# Changes to a minibinder against HypC

The target is the hydrogenase isoenzymes formation protein HypC from Planctomycetota.

Target sequence: MCLAVPGKMIECDGSNAVVDMQGNRVRIVRVLTPDARPGDWVLVHAGFSISTMDETTALETWDYLDGAYGAAELREEISAAREGEL

Starting binder sequence: SLNATKRRLRSIVNGFAEALKEGSKDMHITKADIRALVRKLVEKVFKRLGLSEKAMEEFFQRQVRVIEKHDTVPDIADAVRDEFLKFIPAVN

Computed backbone of the complex, before any changes:
């Protein structure tokens, strides 16, 4: 099952960005969302931001994810999004 | 202009392929993941070019067949890119 997870963009540099996913900072590729900027929320799949979303929608999505999936499933998707840590 | 739009879309397509190859070095990226990402890219390209949803779906299905035809992420990335670039020819 493919899972997409919201993250808040903290910084960006060219085609890359760092997003915060409930305290987990992960490096992602932003080529599909070139207009996203620090402070914006993005949906992340397979290490790519795939769309932008407003904060309310992002927080509601996290509420659904926390209720629908166990920690192991969410941890797996967060790990799949990681390229490296700073 | 149309030429500026094509040039920007070709840049995005090339950047996508490069990022997909680079990402595959550090994470397991499945064909299902690639199909989902390519779907978003096809949607962006066809929306920017003002083309129909029917044409978009036909092209996406060609990309699905391209993804299924290759076994490694670098080969899939190159084949997907090549299919897009045939569709969006270079401009002078």
């Amino acid at each position: 099952m493919c899972l997409a997870v919201p993250g808040k963009m903290i910084e960006c540099d060219g085609s890359n960005a760092v997003v915060d996913m409930q305290g987990n900072r992960v490096r992602i590729v932003r080529v599909l969302t070139p207009d996203a900027r620090p402070g914006d929320w993005v949906l992340v799949h397979a290490g790519f931001s795939i769309s932008t979303m407003d904060e309310t929608t992002a927080l509601e999505t996290w509420d659904y994810l926390d209720g629908a999936y166990g920690a192991a499933e969410l941890r797996e998707e967060i790990s799949a999004a990681r390229e490296g840590e700073l | 202009s149309l030429n500026a739009t094509k040039r920007r879309l070709r840049s995005i397509v090339n950047g996508f392929a490069e990022a997909l190859k680079e990402g595959s070095k550090d994470m397991h990226i499945t064909k299902a993941d690639i199909r989902a990402l390519v779907r978003k890219l096809v949607e962006k390209v066809f929306k920017r070019l003002g083309l129909s949803e029917k044409a978009m779906e036909e092209f996406f299905q060609r990309q699905v067949r391209v993804i299924e035809k290759h076994d490694t992420v670098p080969d899939i990335a190159d084949a997907v890119r090549d299919e897009f670039l045939k569709f969006i020819p270079a401009v002078n």

Every structure and binding outcome here comes from prediction, and none has been measured.

## L41→F

Binder L41, on helix 2, rests against target L32. Does L41→F disrupt association with the target?

Yes, predicted association is severely disrupted, and the starting design remains the current lead. The variant has no reliable placement, so crowding by the rigid ring is only a possible explanation.

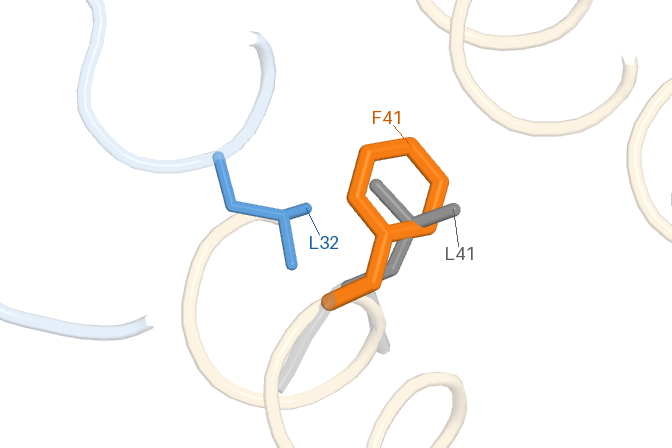
L41→F is overlaid on the earlier pose near target L32, with the old side chain gray, the new one orange and the target blue. Throughout, dashed lines are the polar contacts of just the one model drawn; the description keeps to bonds found in a majority of the models.

## D33→N and L41→D

On helix 2, binder D33 hydrogen-bonds to target H45 and touches A46, while binder L41 meets target L32. Do D33→N and L41→D make the binder less effective?

Yes, it is predicted to be far less effective, with no dependable bound arrangement. A charge beside nonpolar L32 could be costly, as could neutralizing the partner of H45, but the effects cannot be separated.

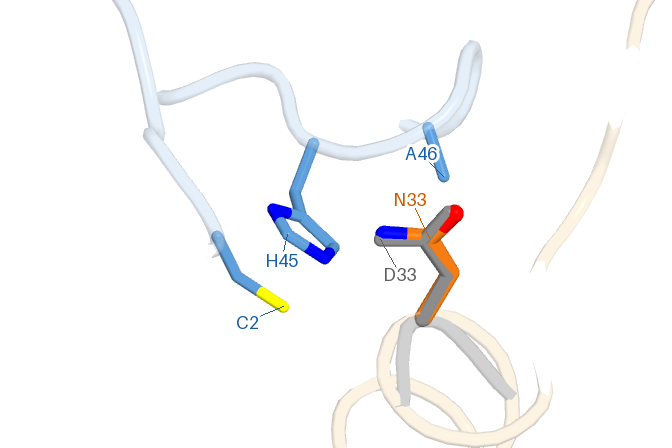
D33→N is overlaid on the earlier pose beside target C2, H45 and A46.

## L20→I and V64→I

Binder L20, on helix 1, lies against target F48, while binder V64, on helix 3, has no lasting target contact. What outcome is expected from L20→I with V64→I?

Predicted binding is greatly impaired, and the binder's placement is uncertain. Branching near the backbone may fit poorly at position 20, though an effect of V64→I on the fold cannot be excluded.

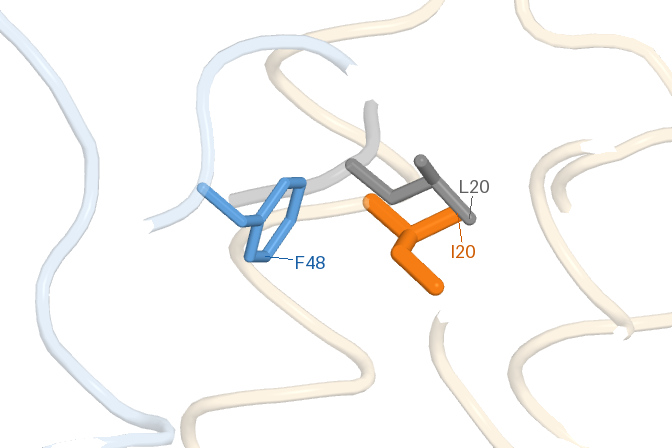
L20→I is shown beside target F48.

## F16→L

Binder F16, on helix 1, touches target L32 and F48. Does F16→L disrupt association?

Yes, modelled association is weaker, and the new contacts cannot be reliably assigned. Leucine is still hydrophobic, so the loss may reflect the missing size and flat face of the ring.

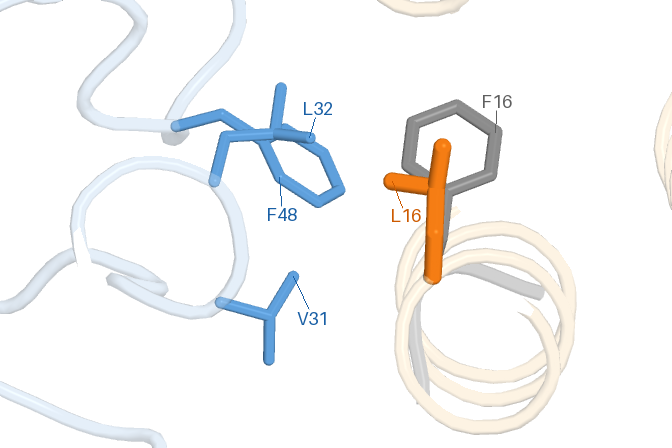
F16→L is shown with target V31, L32 and F48.

## L20→Y

Does L20→Y, replacing the binder leucine that meets target F48, make binding less effective?

Yes, computed binding is far poorer, and no convincing arrangement emerges. Although aromatic rings can stack, tyrosine may be too bulky or too polar at its tip for this spot.

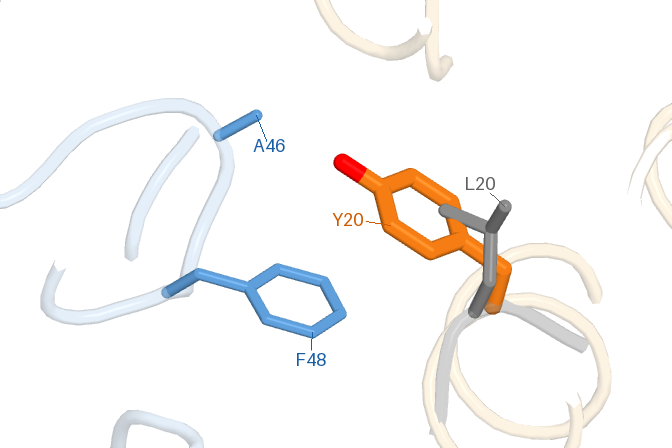
L20→Y is overlaid on the earlier pose near target A46 and F48.

## A19→Y

Binder A19, on helix 1, sits against target V29 and F48. How is A19→Y expected to compare with the current lead?

Binding is expected to be much worse, and the binder cannot be placed with confidence. The helix probably runs too close to the target here to admit a large ring.

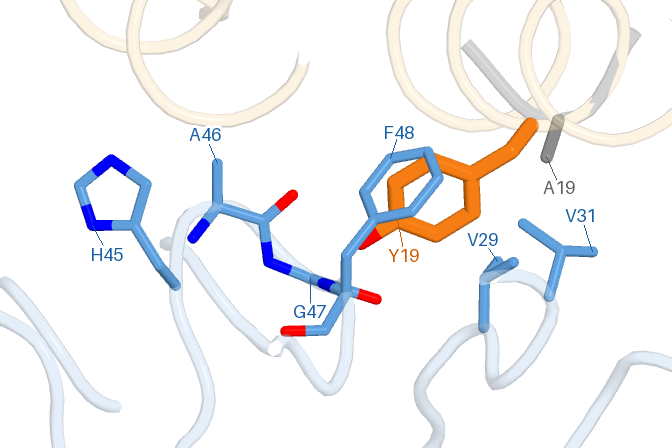
A19→Y is overlaid on the earlier pose among target V29, V31, H45 and F48.

## F16→N

Does F16→N, removing the binder ring that touches target L32 and F48, disrupt association?

Yes, predicted association falls sharply, leaving no trustworthy pose. A small polar amide is presumably a poor partner for these nonpolar side chains. The starting design is still the current lead.

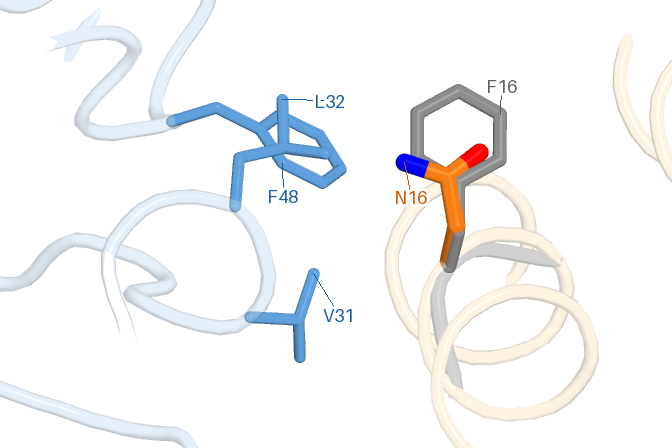
F16→N is overlaid on the earlier pose beside target V31, L32 and F48.

## K44→F

Binder K44, on helix 2, leans on target L32 and hydrogen-bonds to its backbone. Does K44→F make the binder less effective?

No, it is predicted to be far more effective, and this design becomes the current lead. F44 gives up the hydrogen bond and settles against target P34. Covering the proline ring with a nonpolar side chain appears to be worth more than the lysine's bond.

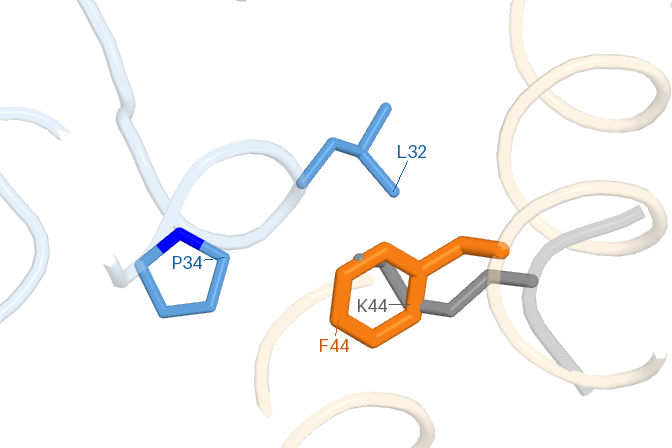
K44→F is shown with target L32 and P34.

## A19→G and A36→I

Binder A19 contacts target V29 and F48, while binder A36, on helix 2, only grazes target H45. What is expected from A19→G with A36→I?

Predicted binding improves, and both changes join F44 in the current lead. G19 only brushes V29 and F48, while I36 presses against H45. Binder I12 gains contact with target V31, and binder D33 gains packing against H45 as binder L37 loses it. Isoleucine may cover the histidine better, or glycine may let helix 1 settle differently, but neither change is tested alone.

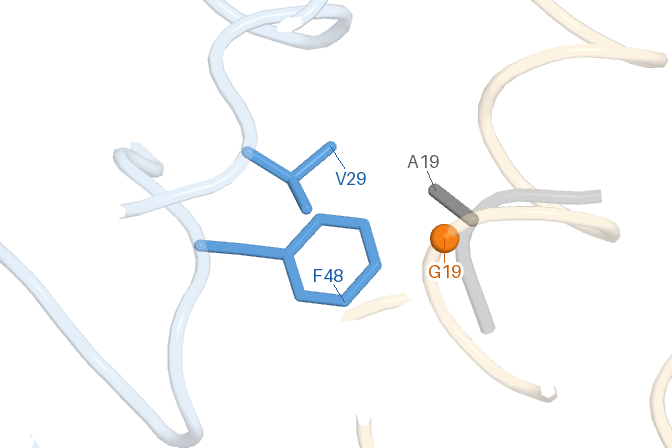
A19→G is shown with target V29 and F48.

## K40→T

Binder K40, on helix 2, lies against target I50. Does K40→T disrupt association?

No, modelled association is about the same, and the change is not kept. T40 touches target L32 and I50. Binder R8 gains a salt bridge to target D35, while binder I12 and D26 lose contact with target V31 and G84, respectively. Threonine's methyl group may stand in for lysine's carbon chain, with the other shifts roughly cancelling.

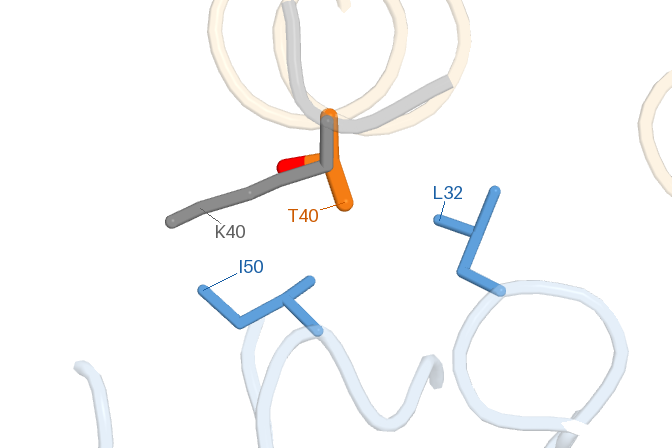
K40→T is shown with target L32 and I50.

## F44→L

Binder F44 rests on target P34. Does F44→L make the binder less effective?

No, it is predicted to be more effective, and this design becomes the current lead. L44 reaches both L32 and P34 of the target. Binder I12 also gains contact with P34, while binder D33 loses its packing against target H45. Leucine probably fits this nonpolar patch more snugly than a flat ring does.

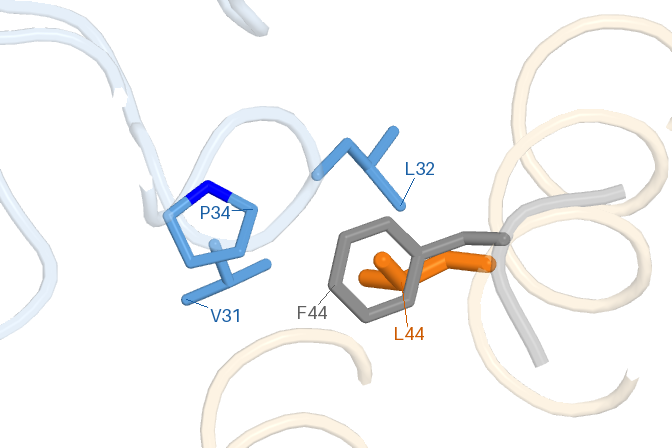
F44→L is shown with target V31, L32 and P34.

## D26→G and D33→L

Binder D26, on helix 1, lightly brushes target E83, while binder D33 hydrogen-bonds to target H45 and touches A46. What outcome is expected from D26→G with D33→L?

Binding is expected to be impaired, so both are dropped. G26 has no persistent target contact, and L33 meets H45 and A46 without the hydrogen bond. Losing that bond is a plausible cause, though glycine could also loosen helix 1.

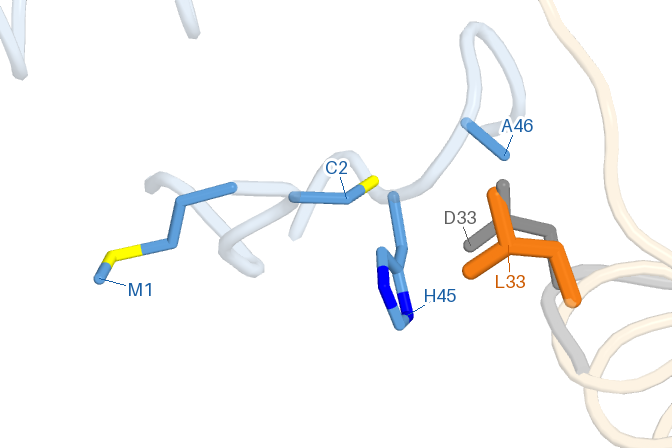
D33→L is shown with target M1, C2, H45 and A46.

## I36→T

Binder I36 presses on target H45. Does I36→T disrupt association?

No, computed association is essentially unaffected, and the current lead keeps I36. T36 also contacts H45, suggesting that a smaller, more polar branched side chain serves about as well against the histidine.

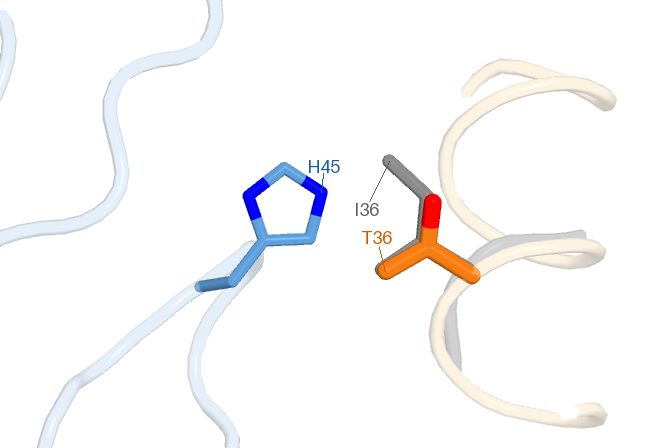
I36→T is shown beside target H45.

## K86→A

Binder K86, on helix 4, makes no regular contact with the target. Does K86→A make the binder less effective?

No, it is predicted to be about equally effective, and the change is not carried forward. A86 makes no regular contact either, so the position probably lies too far from the interface to matter.

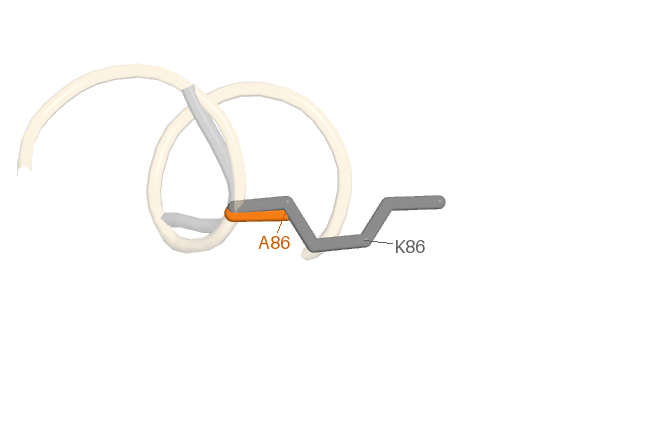
K86→A is shown with no target residue close enough to draw.

## F16→Y and G19→T

Binder F16 now contacts target V31, L32 and F48, while binder G19 skims target V29 and F48. How are F16→Y and G19→T together expected to compare with the current lead?

Predicted binding is far worse, and neither is kept. Y16 retains only F48, while T19 rests against V29 and F48. Binder I12 loses target V31 and P34, and binder D33 loses target A46. The tyrosine hydroxyl may be unwelcome in a nonpolar site, but threonine's branching could also disturb the helix.

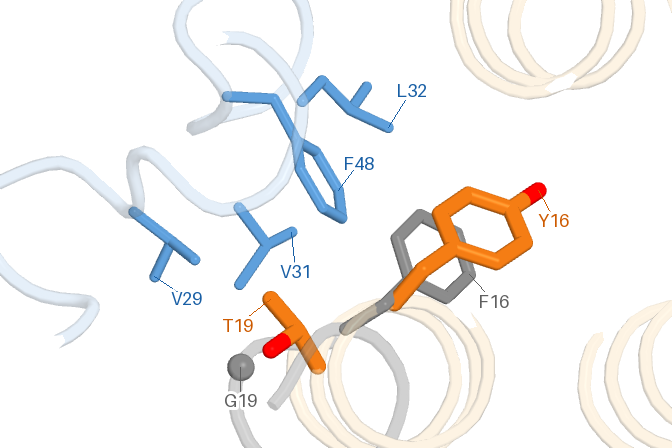
F16→Y and G19→T are shown with target V29, V31, L32 and F48.

## G19→N

Binder G19 makes only faint contact with target V29 and F48. Does G19→N disrupt association?

No, predicted association is little changed, and the current lead stays. N19 makes fuller contact with V29 and F48, while binder I12 loses target V31 and P34. A modest side chain seems to fit here, perhaps by trading one set of contacts for another.

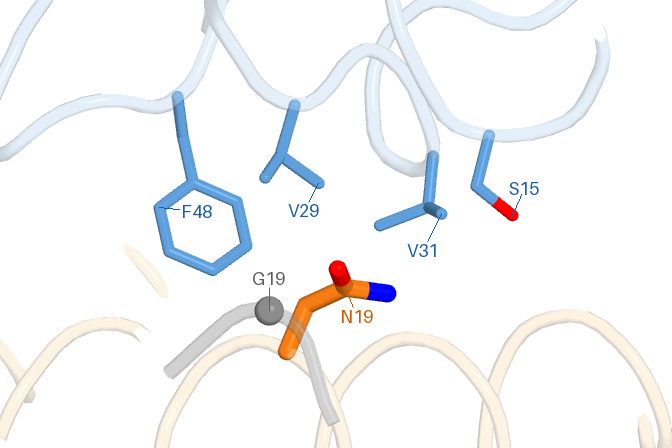
G19→N is shown with target S15, V29, V31 and F48.

## A19→G, A36→I and K44→L together

The best design overall carries these three changes and is predicted to bind far better than the start, with a confidently modelled interface.

Final binder sequence: SLNATKRRLRSIVNGFAEGLKEGSKDMHITKADIRILVRKLVELVFKRLGLSEKAMEEFFQRQVRVIEKHDTVPDIADAVRDEFLKFIPAVN

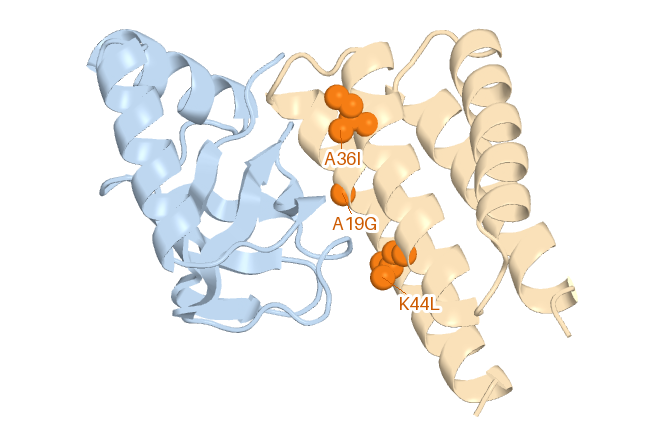
The whole final complex shows the target in pale blue and the binder in pale orange, with side chains that differ from the start as orange spheres.

The predictions favor a binder whose first two helices cover the target's nonpolar V31, L32, P34, F48 and I50. On helix 1, binder I12 meets V31 and P34, F16 spans V31, L32 and F48, and L20 meets F48. On helix 2, binder L37, K40, L41 and L44 surround L32, with K40 also reaching I50. The clearest gain is at binder position 44, where phenylalanine far outperforms lysine and leucine does better still.

Around this core, binder D33 hydrogen-bonds to target H45, binder M27 touches target A46, and binder R48 forms a salt bridge with target D35, though none of these is tested alone. Isoleucine and threonine serve similarly at binder position 36, as do lysine and threonine at 40 and glycine and asparagine at 19.

The predictions favor keeping binder F16, L20, D33 and L41, since every design that changes one fares worse, whether alone or in a pair. In particular, they argue against a smaller or polar side chain at 16 and against aromatic rings at 19, 20 and 41.